Scientist: The target is a polyketide cyclase from Actinomycetes, and the binder is a nanobody, numbered sequentially rather than by an antibody scheme.

Target sequence: MARRDLVTGATTEVTVTVDLPPERVWDLAVDVTRIGEWSPECVRAGWTSRAGAVPRAGDRFRARNRYPDGFVATVECVVTEAVRPAVFAWVVLDDARDAARPGSLWRYDLRAAGKGTVVTQTFTHGPGLTGLREGAESGLGPEVVAGRLAQLRRNMTVTLRAMAGAAGR

Starting nanobody: QVQLQESGGGLVQAGGSLRLSCKASGISLSNLLMTWYRQAPGKERELVALILPFGLTVTVDSVKGRFTISRDNVQNTVYLEMNNLKPEDTAVYYCNAKRSSLGLDYWGQGTQVTVSS

The two are predicted to dock like this:
């Protein structure tokens, strides 16, 4: 390739321990209607596919994000894996709306640890066309990718700690 | 009828400051990659700073700590705050608004910045 793809596969993750059994933590994580209680970026989300009490692969939700500069975006998401109490994963679509070539991939992985749960949230950039890809192709690719991953890691840390705080009640 | 209009350029002594503005009409800047470029006489156009839709900003090393890019989505304007200006910052500064997935790529006409010793 004449130009290295620095964006596809770019990834970061955060891990915390939560003082609840995995089933309880999983139920918090999959309730997309509560994302706004945890996330500094996502202000609200809702299911669009008439999901039941337990989400399944193929279920869809819409999320509304607010960014530091006041920009508001709505994104479409498709659940790719939902295995209670261990995994909840989804993709965020780009403008092409092809779930096989998403803008990003997100997952929660939960593992029992004594009476509690070790929770890892992972972001991976997909092959889709995103603002991050656009910025990275500008000739400052490594700086753009590193900056966004740092921003995401901070937001994910806040999210997981908020969920952990809710667990202590 | 999309237009990007740069302003705020001028003549300033080394060590001084300027604030460039790029005001858009006919398109909202809120979901676009906004970039400031500059071009000195006899040189290729070079990237100076960018701001992504999610608020991430990046500047090139030569201006890091001296230049700050920002976006005001209500005013539909992107700024370049330039401090501690040096003669090597002398150039025409251009604003670019892009979203390639939607075929959007717009340029302003440029504003001259001249930094005297």
């Amino acid at each position: 390739m004449a130009r290295r793809d620095l964006v596809t596969g770019a990834t970061t993750e955060v891990t915390v321990t939560v003082d609840l059994p995995p089933e309880r933590v999983w139920d918090l994580a999959v309730d997309v209607t509560r994302i706004g209680e945890w996330s500094p970026e996502c202000v609200r989300a809702g299911w669009t596919s008439r999901a039941g009490a337990v989400p399944r692969a193929g279920d869809r939700f819409r999320a509304r994000n607010r960014y530091p500069d006041g920009f508001v975006a709505t994104v479409e998401c498709v659940v790719t894996e939902a295995v209670r109490p261990a995994v909840f994963a989804w993709v965020v679509l780009d403008d092409a709306r092809d779930a096989a070539r998403p803008g990003s991939l997100w997952r929660y992985d939960l593992r029992a640890a004594g009476k509690g749960t070790v929770v890892t949230q992972t972001f991976t950039h997909g092959p889709g066309l995103t603002g991050l890809r656009e910025g990275a192709e500008s000739g400052l690719g490594p700086e753009v990718v590193a900056g966004r991953l740092a921003q995401l890691r901070r937001n994910m840390t806040v999210t997981l700690r908020a969920m952990a705080g809710a667990a202590g009640r | 009828q999309v237009q990007l209009q740069e302003s705020g350029g001028g003549l300033v002594q080394a060590g001084g400051s300027l604030r460039l503005s790029c005001k858009a009409s006919g398109i909202s800047l809120s979901n676009l990659l906004m970039t400031w470029y500059r071009q000195a006489p006899g040189k290729e156009r070079e990237l100076v700073a960018l701001i992504l839709p999610f608020g991430l900003t990046v500047t090139v090393d030569s201006v890091k700590g001296r230049f700050t890019i920002s976006r005001d989505n209500v005013q539909n304007t992107v700024y370049l705050e330039m401090n501690n200006l040096k003669p090597e910052d002398t150039a025409v500064y251009y604003c670019n608004a892009k979203r390639s997935s939607l075929g959007l790529d717009y340029w302003g006409q440029g504003t001259q910045v001249t930094v005297s010793s």

Where does the nanobody sit?

Colleague: Mainly on the target's helices and loops from L129 to Q151, where hydrophobic L132, L140 and V144 lie among acidic E134, E137 and E143. The site also includes Y67 to F71, and D95. All the structures and effects on binding are computed predictions, not measurements.

Scientist: What does the nanobody mutation L102→V do in CDR3?

Colleague: Predicted affinity is essentially unchanged. Leucine only grazes target D95, and so does the smaller valine, so there is probably little to lose. The starting nanobody remains the parent sequence, the best so far and the basis for each comparison.

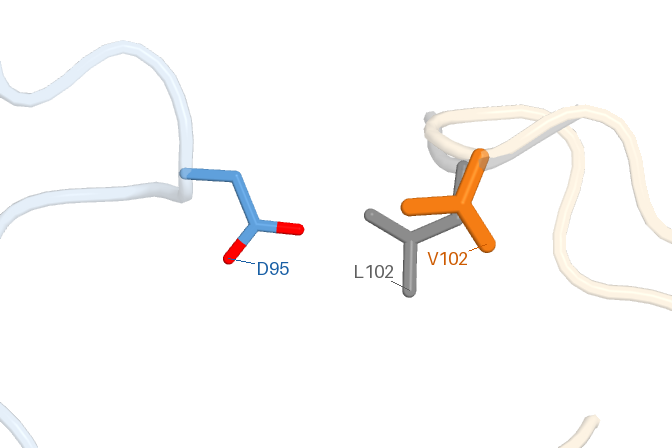
L102→V beside target D95, with the old side chain gray, the new one orange and the target blue. Only one of the repeated predictions is pictured each time, with dashes for its possible hydrogen bonds; a bond that most other predictions lack is treated as absent in the text.

Scientist: And L50→F/L102→P?

Colleague: That mutant is predicted to bind far more weakly. In the parent sequence, CDR2's L50 rests against target V144, but the mutant cannot be placed reliably, so its contacts are unknown. A bulky ring might crowd the interface, or proline might distort CDR3. Neither mutation is kept.

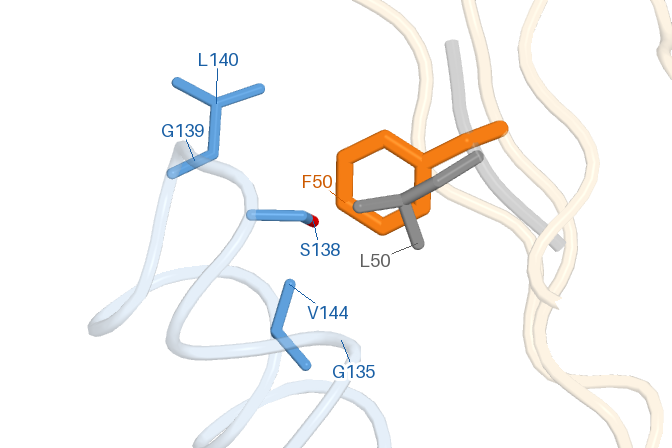
L50→F with target G135, S138, G139, L140 and V144.

Scientist: What about L56→V in CDR2?

Colleague: Predicted affinity is lower, so leucine stays. It lies against V144, G147 and R148 on a target helix. Valine keeps G147 and R148 and picks up Q151, but loses V144. Leucine's longer reach to that hydrophobic side chain is probably worth more than contact with a polar glutamine.

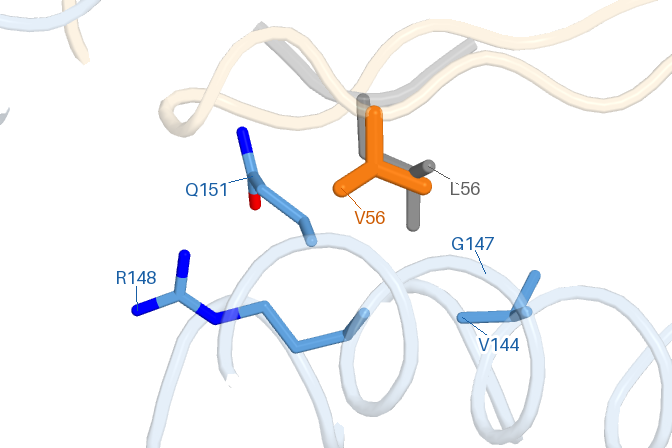
L56→V with target V144, G147, R148 and Q151.

Scientist: How does F54→N/L102→R fare?

Colleague: It is predicted to bind about as tightly as the parent sequence, which stands. In CDR2, F54 nestles against target Y67, L132 and R148, and its backbone hydrogen-bonds to Q151. Asparagine retains only Y67, and nanobody D61 comes close to the like-charged target E143. However, R102 gains a salt bridge to target D95, which may offset those costs.

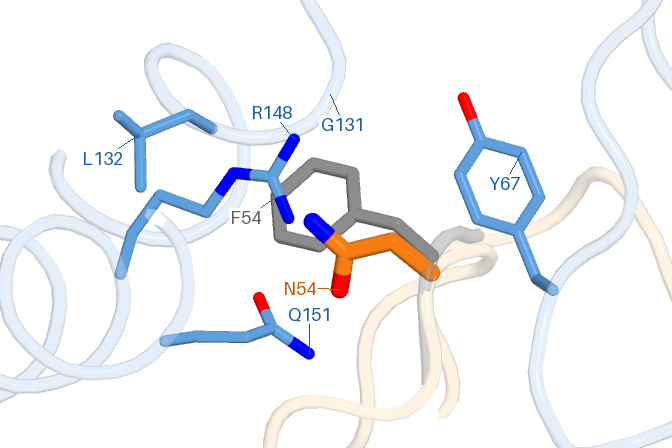
F54→N with target Y67, L132, R148 and Q151.

Scientist: What happens with G55→S/V58→P, both in CDR2?

Colleague: Predicted affinity hardly moves, and neither is carried forward. Serine meets target P68, where glycine only brushed Q151. Proline keeps valine's contacts with target L140 and E143, but both it and nanobody L50 lose target V144. In the framework, L47 gains target G139 and K64 forms a salt bridge to E143. The gains and losses seem to cancel.

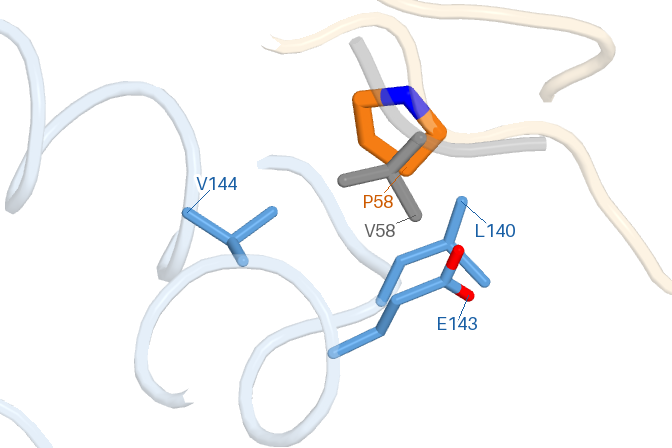
V58→P with target L140, E143 and V144.

Scientist: And S30→G/V58→L?

Colleague: This mutant is predicted to bind more tightly and becomes the parent sequence. Glycine in CDR1 gives up most of serine's contact with target F71, while L58 touches the same target residues as valine: L140, E143 and V144. Elsewhere, nanobody L47, P53 and L102 now settle against target G139, G131 and D95, respectively. The larger leucine may fill the hydrophobic patch better, or glycine may let the nanobody seat differently; their effects cannot be separated.

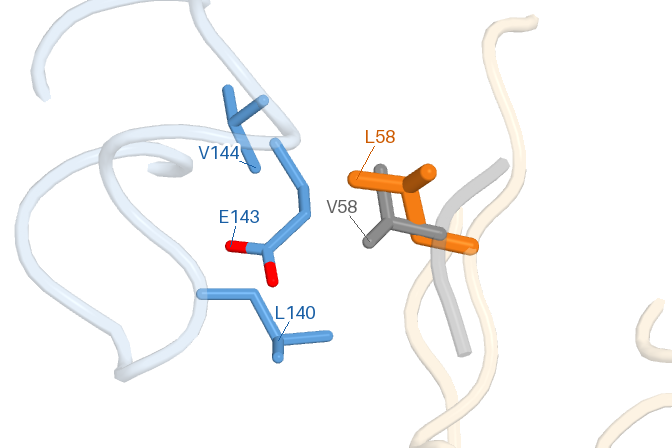
V58→L with target L140, E143 and V144.

Scientist: What does S100→R do in CDR3?

Colleague: It leaves predicted affinity about level, so the parent sequence keeps serine. Serine hydrogen-bonds to target E134 through both backbone and side chain. Arginine preserves the backbone bond, lies along E134 and reaches target E137 for a salt bridge. That gain may be balanced by the loss of serine's side-chain bond and of nanobody K98's packing against E134.

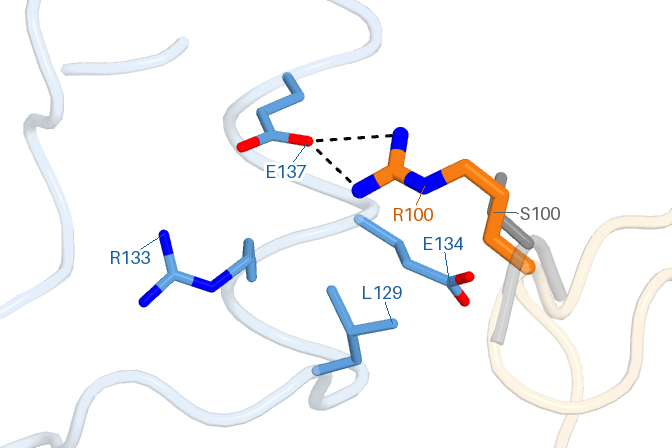
S100→R with target L129, R133, E134 and E137.

Scientist: How about G30→T/K98→L?

Colleague: Predicted affinity is much lower, and both are dropped. Threonine restores contact with target F71, but leucine in CDR3 scarcely reaches target E134, where lysine rested. Nanobody L47 and P53 lose target G139 and G131, and S101 loses its hydrogen bond to target D95. Removing a positive charge beside a glutamate is a plausible cause, though threonine may contribute.

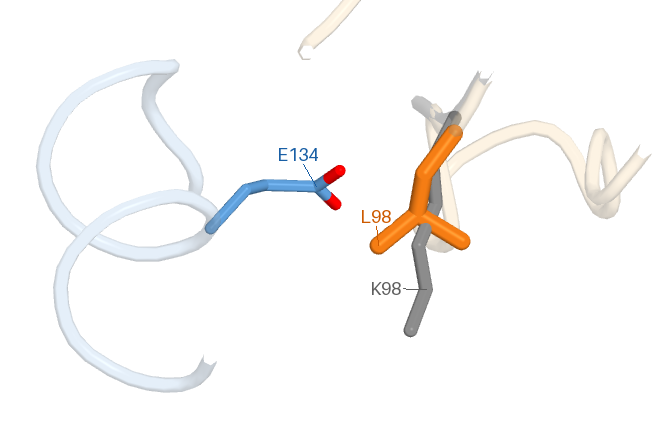
K98→L with target E134.

Scientist: And G55→A by itself?

Colleague: Predicted affinity is higher, and A55 joins the parent sequence. Glycine only skims target Y67, P68 and D69, whereas alanine sits against P68 and D69. Framework N73 also gains a hydrogen bond to D69. The added methyl group probably fills a small gap and may steady CDR2. Serine reached P68 too, but came with P58, which could have masked a benefit.

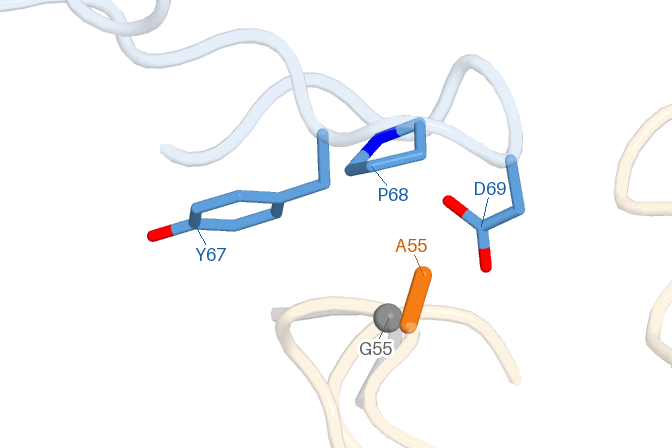
G55→A with target Y67, P68 and D69.

Scientist: What comes of N31→E/S100→R?

Colleague: The pair is predicted to bind more weakly and is set aside. Glutamate in CDR1 touches target F71 just as asparagine does. R100 again trades a side-chain hydrogen bond to target E134 for a salt bridge to E137, while nanobody K98 loses its salt bridge to E134. Nanobody L50 and L52 both lose target V144, although L52 gains G135. Those losses may explain the result, and extra negative charge may not suit this acidic site.

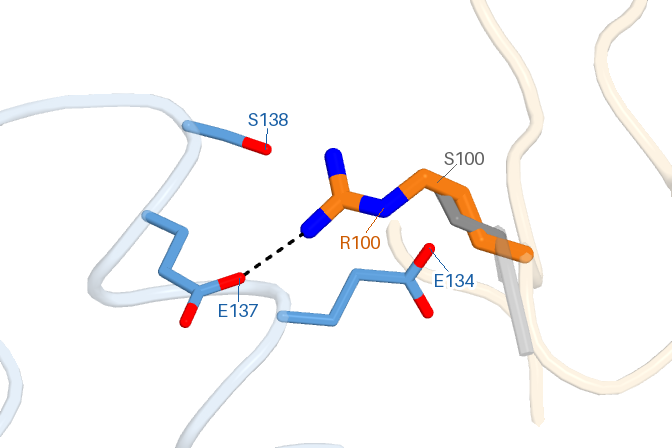
S100→R with target E134, E137 and S138.

Scientist: What about S28→I/K98→R?

Colleague: There is no appreciable change in predicted affinity, so the parent sequence stands. S28 in CDR1 has no consistent contact, and isoleucine merely grazes target F71. R98 lies against target E134 as lysine does, though without the salt bridge. Keeping a long, positive side chain there may be enough to preserve the attraction.

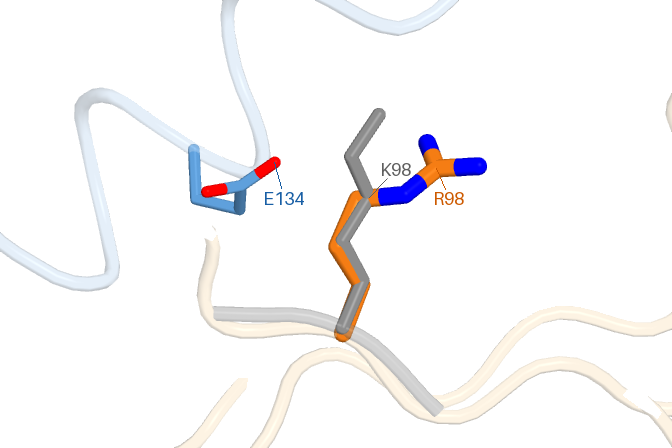
K98→R with target E134.

Scientist: And L33→Y/L56→V?

Colleague: Predicted affinity is far lower, so both leucines stay. L33 in CDR1 normally sits against target E134 and G135, and L56 against V144, G147 and R148. The mutant's placement is too uncertain to show what replaces those contacts. V56 was already unfavorable alone, and tyrosine may add to the damage by being too bulky so near the target's backbone.

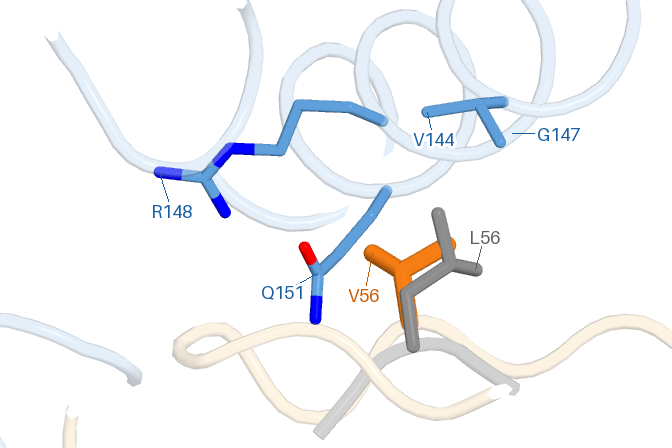
L56→V with target V144, G147, R148 and Q151.

Scientist: How does S28→E/F54→I/S101→N turn out?

Colleague: It is predicted to bind much more weakly and is discarded. Position 28 still has no lasting contact. I54 keeps target Y67 and R148 but loses L132 and the backbone bond to Q151. In CDR3, S101 hydrogen-bonds to target D95 and fits against D95 and L129, whereas asparagine only brushes L129 and E134. Nanobody K98's salt bridge and L102's contact with D95 also disappear. Weakening both loops at once probably explains the size of the drop.

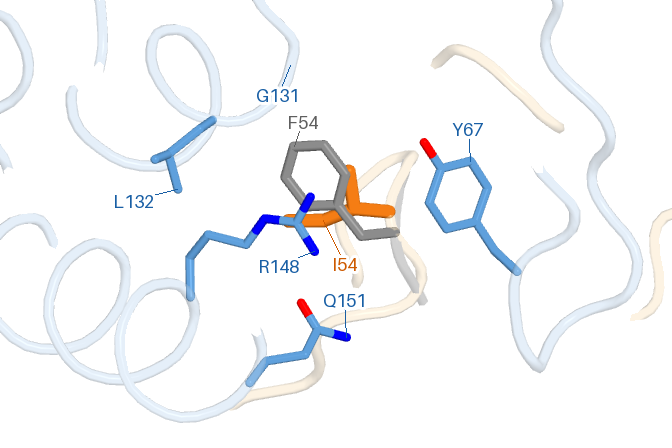
F54→I with target Y67, L132, R148 and Q151.

Scientist: What about L52→G/F54→D/L102→Q?

Colleague: Here too predicted affinity is much lower, and none is retained. L52 in CDR2 contacts target L132 and V144, while glycine just skims G131. D54 leaves phenylalanine's partners for target T130 and a hydrogen bond to G131's backbone, and Q102 loses target D95. The whole nanobody shifts: its L32, L33 and Y37 find new contacts, but N31, L33 and L50 lose target F71, G135 and V144. Stripping hydrophobic side chains from CDR2 probably unseats it.

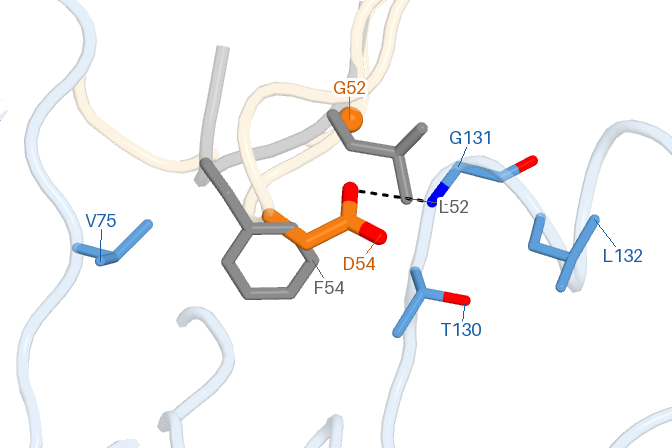
F54→D and L52→G with target V75, T130, G131 and L132, the old nanobody overlaid on the new pose.

Scientist: And L52→T/K98→R/S100→R?

Colleague: This one is predicted to bind more tightly and becomes the parent sequence. T52 keeps target V144 but gives up L132, and nanobody L56 loses target R148. R98 retains lysine's packing and salt bridge with target E134 and adds a hydrogen bond to its backbone. R100 keeps its own backbone bond and forms salt bridges to both E134 and E137. This richer charged network plausibly outweighs the lost packing. Neither arginine brought a gain in earlier mutants, so they may need each other or T52.

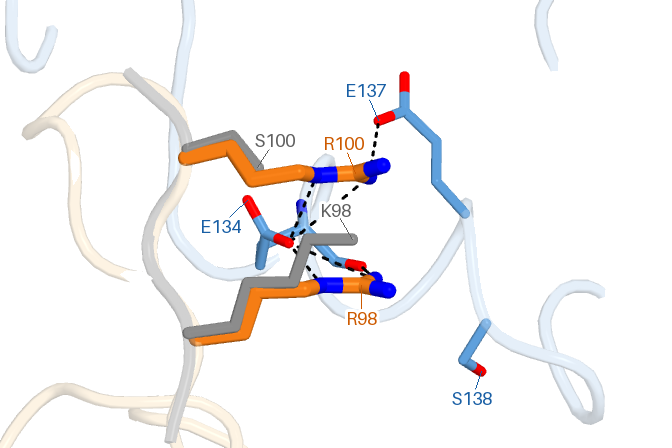
K98→R and S100→R with target E134, E137 and S138.

Scientist: Which design is best overall?

Colleague: That one, carrying S30→G/L52→T/G55→A/V58→L/K98→R/S100→R. Its predicted affinity is far higher than the starting nanobody's, and its interface is modelled with confidence.

Final nanobody: QVQLQESGGGLVQAGGSLRLSCKASGISLGNLLMTWYRQAPGKERELVALITPFALTLTVDSVKGRFTISRDNVQNTVYLEMNNLKPEDTAVYYCNARRRSLGLDYWGQGTQVTVSS

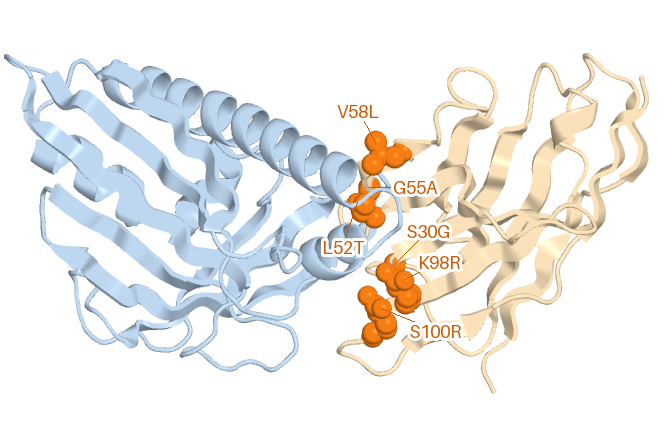
The final complex, with the target pale blue, the nanobody pale orange and side chains that differ from the start as orange spheres.

Scientist: So what does this target want from a binder?

Colleague: The predictions favor hydrophobic cover over target L140 and V144, supplied by nanobody L47, L50, L56, L58 and V60, with T52 alongside. They favor alanine at 55 against target P68 and D69. Nanobody F54 spans target Y67, L132 and R148, although asparagine is tolerated there in combination with R102.

For the acidic residues, they favor positive or hydrogen-bonding partners: nanobody R98 and R100 together at target E134 and E137, R99 and the small S101 at target D95, and framework R71 and N73 at target D69. A new salt bridge need not raise predicted affinity if it displaces other contacts.

The clearest thing to avoid is shortening nanobody L56 to valine. The predictions also argue against aromatic rings at 33 or 50, leucine at 98, glycine at 52, isoleucine or aspartate at 54, glutamate at 31 and asparagine at 101, though each of those appears only alongside other mutations.